Designing a minibinder against MntR

The target is the bacterial transcriptional regulator MntR.

Target sequence: MQKNAVLTASQEDYLEAIYQISADKMAARAKDIANFLDVKASSVTGALRTLSSFGLVNYAPYDLITLTKEGKAVAEEIVRRHLALQEFLVSVLGVDAKEADEAACKMEHSVPKNIVDRFIQYADYVKRCPKGGITWDSGFGYYCKHGCTQEEGCSHCKDGCTNKD

Starting binder sequence: SSALLQEIVFLMARMRRAARIEQEIVAAIKAEIAEVEAEGGGSDEANKEVRRLKRRLRFSKHRYRWLHRKMREELMRLMRELFRELQ

A model of the two together, with the target as the first chain:
Amino acid sequence: MQKNAVLTASQEDYLEAIYQISADKMAARAKDIANFLDVKASSVTGALRTLSSFGLVNYAPYDLITLTKEGKAVAEEIVRRHLALQEFLVSVLGVDAKEADEAACKMEHSVPKNIVDRFIQYADYVKRCPKGGITWDSGFGYYCKHGCTQEEGCSHCKDGCTNKD
Amino acid sequence: SSALLQEIVFLMARMRRAARIEQEIVAAIKAEIAEVEAEGGGSDEANKEVRRLKRRLRFSKHRYRWLHRKMREELMRLMRELFRELQ
Repeated sequence: MQKNAVLTASQEDYLEAIYQISADKMAARAKDIANFLDVKASSVTGALRTLSSFGLVNYAPYDLITLTKEGKAVAEEIVRRHLALQEFLVSVLGVDAKEADEAACKMEHSVPKNIVDRFIQYADYVKRCPKGGITWDSGFGYYCKHGCTQEEGCSHCKDGCTNKD
Repeated sequence: SSALLQEIVFLMARMRRAARIEQEIVAAIKAEIAEVEAEGGGSDEANKEVRRLKRRLRFSKHRYRWLHRKMREELMRLMRELFRELQ
């Protein structure tokens, strides 16, 4: 049984593309992969050969490409990683949604699963905490926009927090 | 139970946020494509940027389709579990 190889960002993008195409069409064709990734057909052939040697893709009948069980798991983790990073950037750090998507695309290939899990856990805690978690807009503590801490209660926000111009 | 109901409420809020964020990303990427085509359409640099943005759009649309499917599946699972508890 072969150990999991360290994948390049490009190889991860290929796995995700195959995964997403297969969700729509049950399997992927090389031309679909090339179009999805905007790459040459020769690049697809080389990438598929390498991914097949890693045990991550199969060549199925009728020139179809499918993911192995292991390949599907890797692709699902890549999608989960992107969405987790984007959620954290938007909901915790207040980053614009488009900019967060761009950043998550760059980060998803570099951040290991255990660190992504920490991002997920913190973002979830923030959403679930009755006192509200630390977000960019609320600062780096339990306080409102006026700098009041939640332990003190916010005298400026008795009826709700209002901003002045 | 109270815990299951809280999980359902949190999931539904997450589904609404995901839908809003998806709309913002898709609209922003489409607007950027239109801007690049209007300012530099036909140049090699503009064409390369449009292809890059279109690739991002494909990834984004498919990732959110996947996310919505997963959240709907989880919602159905929680609802079935809740009904079982009400027996």

None of these binders has been made or tested, so every structure and every effect on binding is a prediction.

What happens on changing the binder's arginine 56 to leucine, histidine 62 to tyrosine and tryptophan 66 to asparagine? Arg56 forms salt bridges with target Asp101 and Glu102, His62 touches target Gln20 and Phe36, and Trp66 hydrogen-bonds to target Tyr19 while covering Val79 and Leu83. The modelled interaction gets much weaker, so the starting design remains the parent sequence, the best so far and the basis for the next step. Leu56 loses the salt bridges, Tyr62 keeps its neighbours, and Asn66 only hydrogen-bonds to target Gln20. Uncovering the hydrophobic patch is one likely cost.

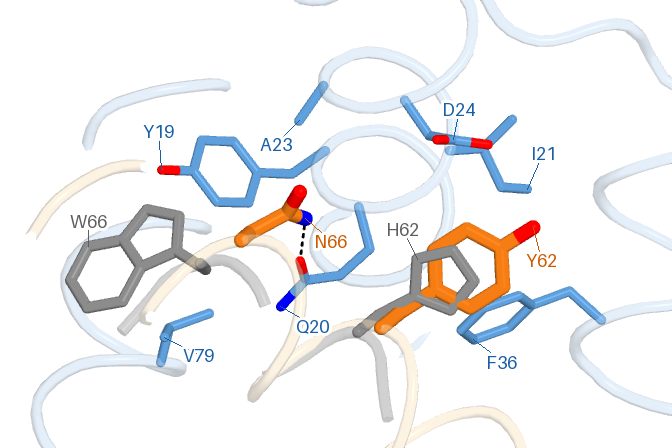
Histidine 62 to tyrosine and tryptophan 66 to asparagine near target Tyr19, Gln20 and Phe36, with old side chains gray, new ones orange and target residues blue. The close-ups each come from a single predicted structure, whose polar contacts are dashed; some don't hold up in repeat predictions, and the text doesn't count them.

How does the binder fare with glutamate 32 to glutamine and arginine 63 to proline? Glu32 pairs with target Lys98, while Arg63 bridges target Glu16 and Glu108 and hydrogen-bonds to His82. The calculation strongly disfavors this pair, and it is dropped. No reliable bound arrangement emerges. Proline removes a charge suited to this acidic site and probably distorts the second helix too.

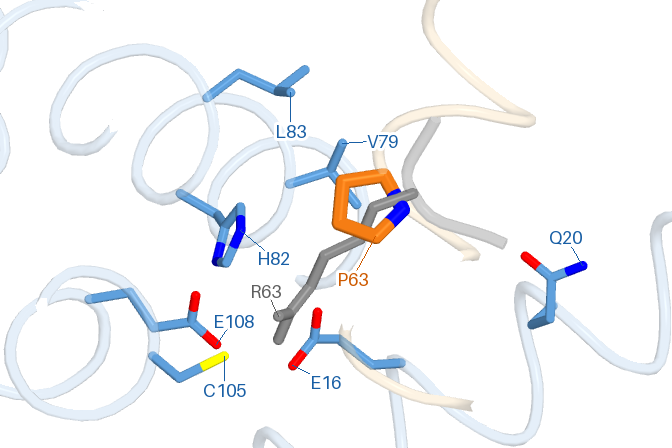
Arginine 63 to proline, with target Glu16, His82 and Glu108.

What about arginine 55 to valine with phenylalanine 59 to valine? Binder Arg55 engages target Asp13 and the Leu37 backbone, and binder Phe59 nestles among target Asp13, Glu16, Phe36 and Leu37. This step is expected to reduce affinity greatly. Val55 touches target Leu37 and Asp38 without polar bonds, and Val59 reaches only Phe36. Valine seems too short for either job, and it is a poor helix former.

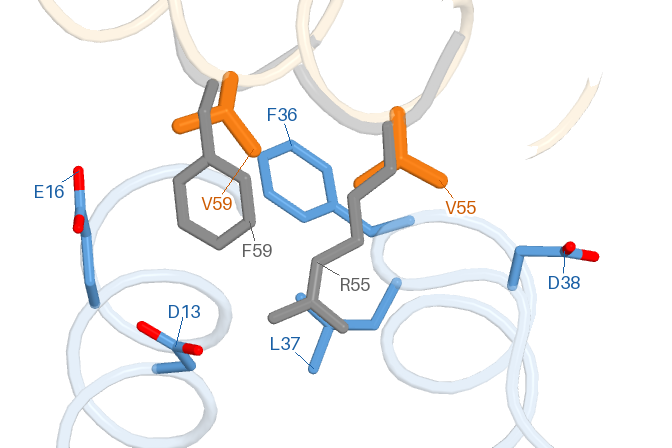
Arginine 55 to valine and phenylalanine 59 to valine, with target Asp13, Phe36 and Leu37.

What follows from arginine 58 to phenylalanine, tyrosine 64 to methionine and arginine 65 to isoleucine? On the binder's second helix, Arg58 hydrogen-bonds to the target backbone at Asn35 and Phe36, Tyr64 meets target Leu83 and Gln86, and Arg65 pairs with target Asp24. The variant is expected to be a far weaker binder. Its placement is too uncertain to assign contacts, but these nonpolar side chains cannot reproduce the old polar bonds, which may explain the result.

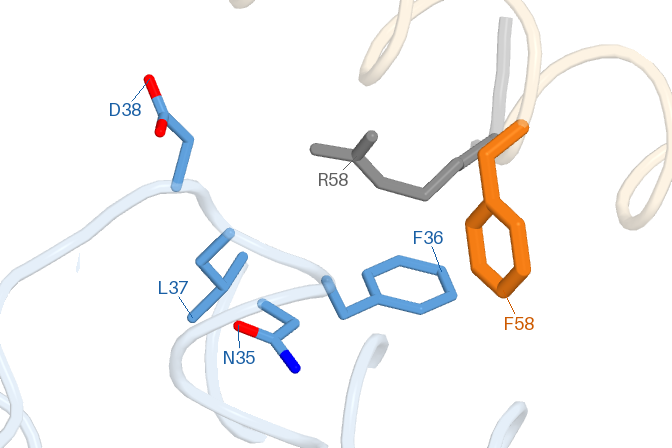
Arginine 58 to phenylalanine, overlaid on the earlier design's pose beside target Asn35 and Phe36.

How do arginine 17 to proline and isoleucine 25 to leucine affect the design? In the binder's first helix, Arg17 pairs with target Glu87 but lies near the like-charged Lys127, and Ile25 rests against target Ala97 and Asp101. Predicted affinity is about the same, and neither substitution is kept. Pro17 makes no lasting contact, while Leu25 adds target Lys98. Both effects may be small, or they may cancel.

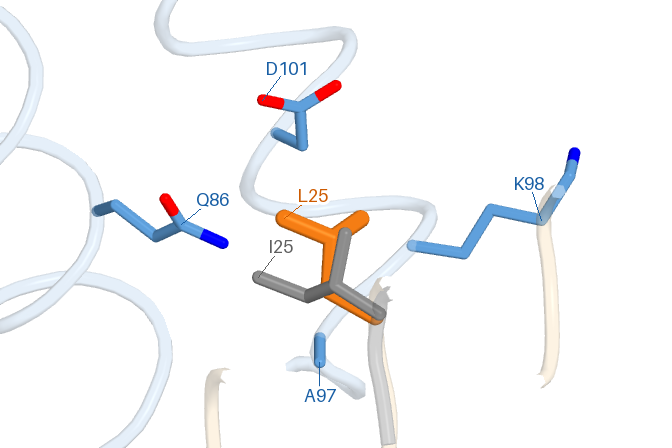
Isoleucine 25 to leucine, with target Ala97, Lys98 and Asp101.

What comes of phenylalanine 59 to alanine with leucine 67 to phenylalanine? Binder Phe59 fills the site beside target Phe36 and Leu37, and binder Leu67 leans on target Leu83. The modelled interaction weakens sharply. Ala59 merely grazes target Gln20, and binder Arg51 and Arg55 lose their salt bridges. Since Phe67 still meets target Leu83, the missing ring at 59 is the likelier cause.

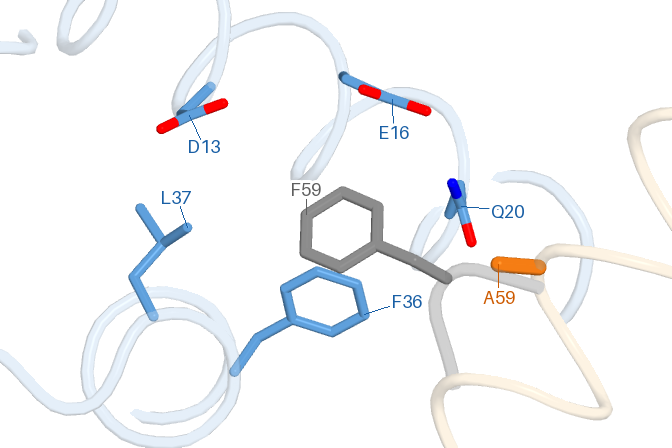
Phenylalanine 59 to alanine, with target Gln20, Phe36 and Leu37.

What is the effect of arginine 55 to histidine and tyrosine 64 to phenylalanine? Binder Arg55 bonds to target Asp13 and the Leu37 backbone, while binder Tyr64 touches target Leu83 and hydrogen-bonds to Gln86. Together they are expected to reduce affinity. His55 still touches target Leu37 and Phe64 lies against target Gln86, but their polar bonds are gone. Histidine is shorter and mostly uncharged, and phenylalanine lacks the hydroxyl, so either could contribute.

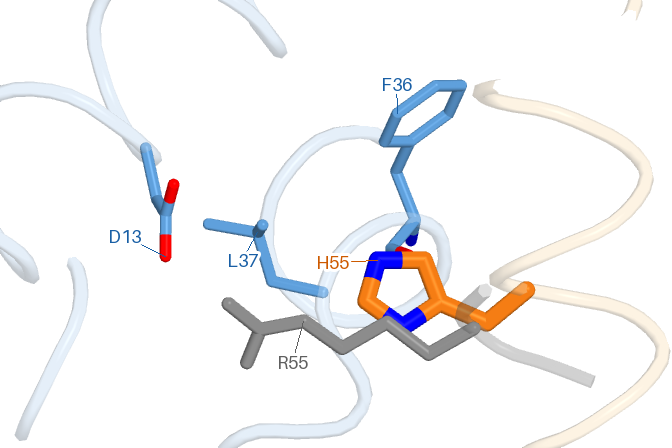
Arginine 55 to histidine, with target Asp13, Phe36 and Leu37.

How does the calculation treat serine 60 to leucine with histidine 62 to phenylalanine? Binder Ser60 has no regular partner, and binder His62 sits against target Gln20 and Phe36. The pair is disfavored. Leu60 only brushes target Asp101, and Phe62 leaves target Phe36 to lie against Glu16, Tyr19 and Gln20. Nonpolar bulk beside acidic groups may displace water without supplying a bond in return.

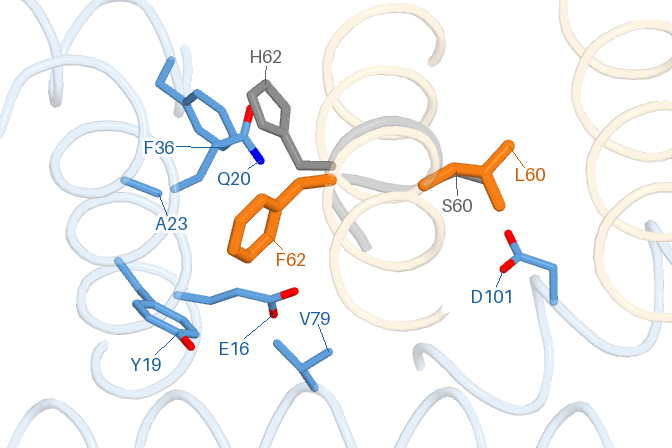
Serine 60 to leucine and histidine 62 to phenylalanine, with target Glu16, Tyr19, Gln20 and Asp101.

What if the binder takes glutamate 24 to aspartate, arginine 51 to methionine and phenylalanine 59 to isoleucine? Glu24 skims target Ala97, Arg51 pairs with target Asp38, and Phe59 spans target Asp13, Glu16, Phe36 and Leu37. A much weaker binder is expected. Asp24 remains marginal, Met51 loses contact, and Ile59 touches only target Phe36, while binder Arg55 loses its polar bonds. A branched side chain apparently substitutes poorly for the flat ring, although the lost charge at 51 may also matter.

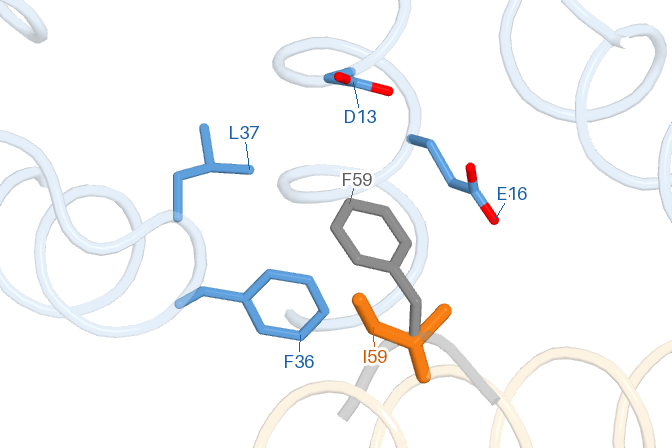
Phenylalanine 59 to isoleucine, with target Asp13, Glu16, Phe36 and Leu37.

Where do phenylalanine 10 to aspartate, phenylalanine 59 to methionine and arginine 77 to lysine lead? Binder Phe10 lies against target Arg128, Phe59 occupies its site by target Phe36 and Leu37, and Arg77 has no stable target contact. Computed affinity falls steeply. Met59 reaches target Glu16 and Phe36 but misses Asp13 and Leu37, and neither Asp10 nor binder Glu7 holds target Arg128. Losses on both helices plausibly add up.

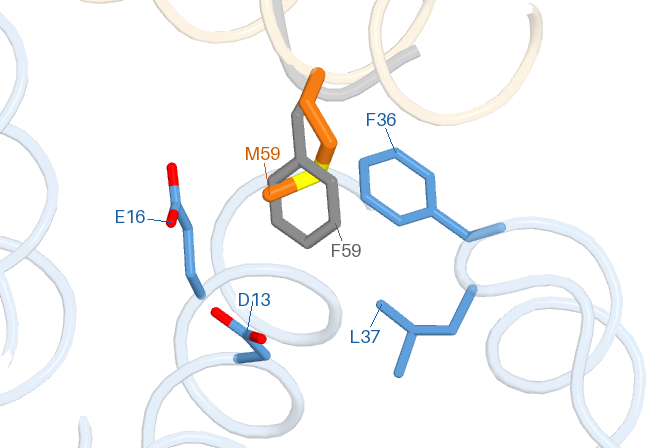
Phenylalanine 59 to methionine, with target Asp13, Glu16, Phe36 and Leu37.

What results from isoleucine 25 to leucine with arginine 56 to glutamine? Binder Ile25 touches target Ala97 and Asp101, and binder Arg56 bridges target Asp101 and Glu102 close to the positive Lys98. This step is expected to enhance affinity, and the variant becomes the parent sequence. Gln56 hydrogen-bonds to target Asp101, while binder Leu25 and Ile29 both gain contact with target Lys98. A neutral residue at 56 may ease repulsion and let that lysine settle against the first helix, though neither substitution is tried alone.

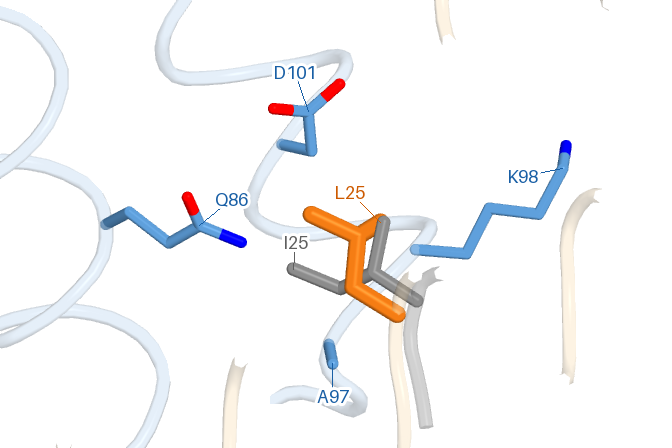
Isoleucine 25 to leucine, with target Gln86, Ala97, Lys98 and Asp101.

What do valine 36 to threonine and glutamate 37 to lysine do? Neither binder position consistently touches the target. The modelled interaction gets weaker than that of the new parent sequence. The replacements also lack target partners, yet binder Arg63 loses target Val79, and binder Tyr64 loses target Leu83 and its hydrogen bond to Gln86. Local contacts do not explain these distant shifts.

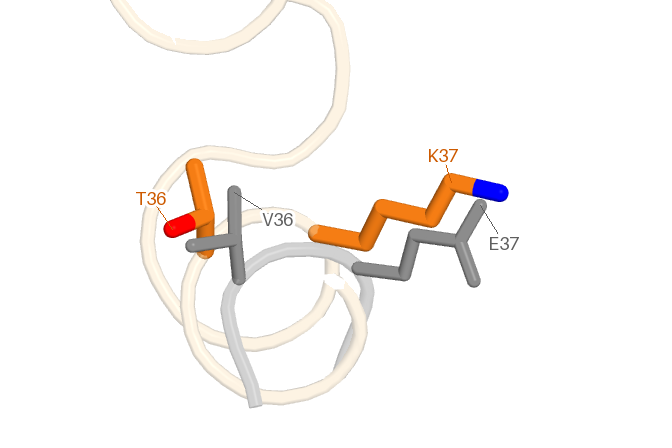
Valine 36 to threonine and glutamate 37 to lysine, with no target residue near enough to draw.

How about glutamate 32 to aspartate with histidine 62 to alanine? Binder Glu32 pairs with target Lys98, and binder His62 contacts target Gln20 and Phe36. Expected affinity is essentially unchanged, so the parent sequence stays. Asp32 preserves the salt bridge, and Ala62 keeps target Gln20 while giving up Phe36. This suggests that the histidine ring is dispensable.

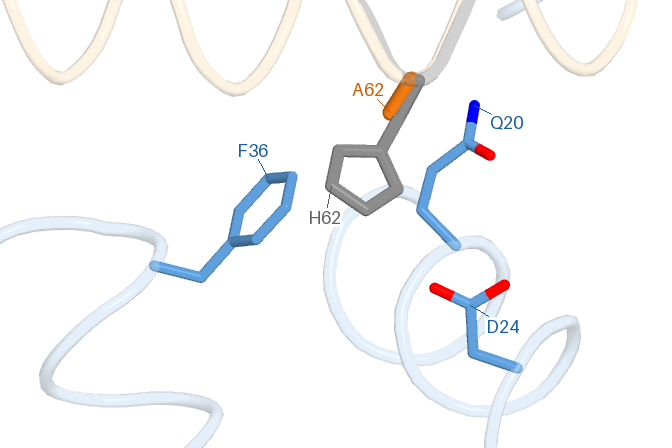
Histidine 62 to alanine, with target Gln20, Asp24 and Phe36.

What happens with arginine 17 to glutamine and arginine 52 to asparagine? Binder Arg17 pairs with target Glu87 beside Lys127, and binder Arg52 sits near the like-charged target Lys98. The combination is heavily disfavored by the calculation. Gln17 hydrogen-bonds to target Ser91, Asn52 has no lasting partner, and binder Arg63 and Tyr64 slip off target Leu83. The lost salt bridge is an incomplete explanation, because the variant with Pro17 also lacks it at no net cost. Position 52 or the shifted packing may matter more.

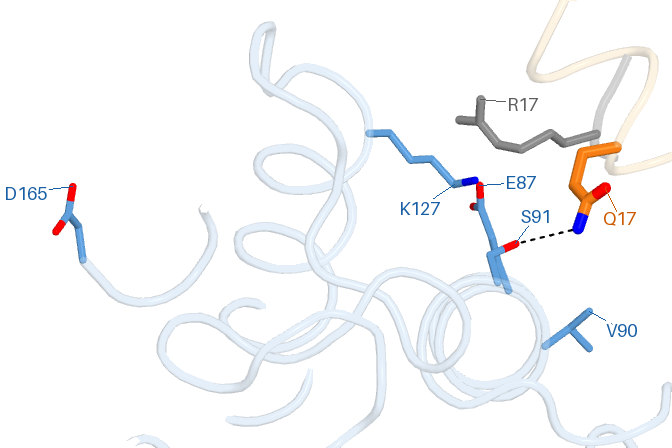
Arginine 17 to glutamine, with target Glu87, Ser91 and Lys127.

How does the binder fare with methionine 12 to lysine, histidine 62 to alanine and methionine 76 to arginine? Neither methionine has a steady hold on the target, while His62 touches target Gln20 and Phe36. This variant is expected to be a stronger binder, and all three substitutions enter the parent sequence. Ala62 retains target Gln20, and Lys12 and Arg76 find no target partner, so contacts do not explain the gain. Given the earlier neutral step containing Ala62, replacing presumably exposed methionines with charged residues may contribute.

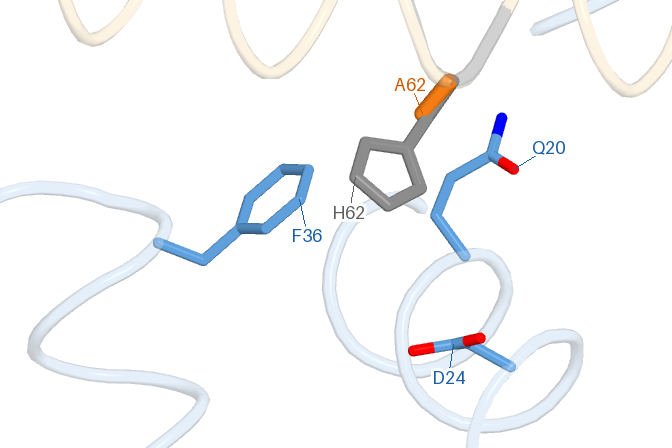
Histidine 62 to alanine beside target Gln20, Asp24 and Phe36.

What comes of arginine 63 to histidine, tryptophan 66 to phenylalanine and leucine 67 to tryptophan? Binder Arg63 now bridges target Glu16, Asp101 and Glu108, Trp66 hydrogen-bonds to target Tyr19 and covers Val79, Arg80 and Leu83, and Leu67 also touches target Leu83. The modelled interaction becomes far weaker, and the substitutions are discarded. The binder cannot be placed with confidence. Histidine probably cannot span the acidic residues, phenylalanine lacks tryptophan's hydrogen-bond donor, and Trp67 may crowd its neighbours.

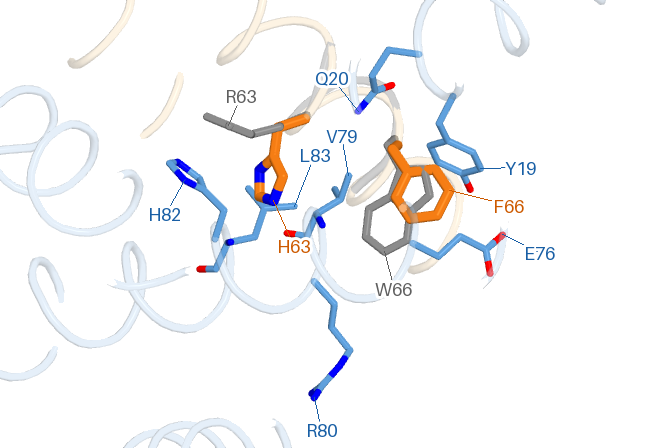
Arginine 63 to histidine and tryptophan 66 to phenylalanine, overlaid on the earlier design's pose near target Tyr19, Val79, His82 and Leu83.

The best design overall carries Lys12, Leu25, Gln56, Ala62 and Arg76. Its interface is confidently modelled, and it is expected to bind more strongly than the starting design.

Final binder sequence: SSALLQEIVFLKARMRRAARIEQELVAAIKAEIAEVEAEGGGSDEANKEVRRLKRQLRFSKARYRWLHRKMREELRRLMRELFRELQ

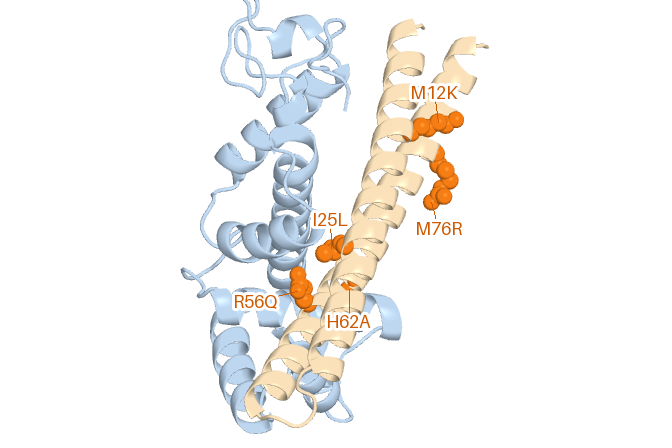
The whole final complex, with the target pale blue, the binder pale orange and side chains that differ from the start as orange spheres.

Against MntR, the predictions favor an interface carried by the binder's second helix. They favor an aromatic ring at 59 against target Phe36 and Leu37, arginine at 63 among target Glu16, Asp101 and Glu108, and binder Tyr64, Trp66 and Leu67 around target Leu83, with hydrogen bonds to target Gln86 and Tyr19. Long, positive side chains suit binder positions 51, 55 and 58, where they reach target Asp38, Asp13 and the backbone from Asn35 to Leu37. Near target Lys98, the preferred binder combines leucine at 25, an acidic residue at 32 and neutral glutamine at 56, while retaining Arg52. Alanine suffices at 62.

Because substitutions come in groups, these preferences are inferences. The predictions disfavor designs that trade the ring at 59 for an aliphatic side chain, replace Arg63 or Trp66, shorten Arg55, or add nonpolar bulk at 60 and 62 together.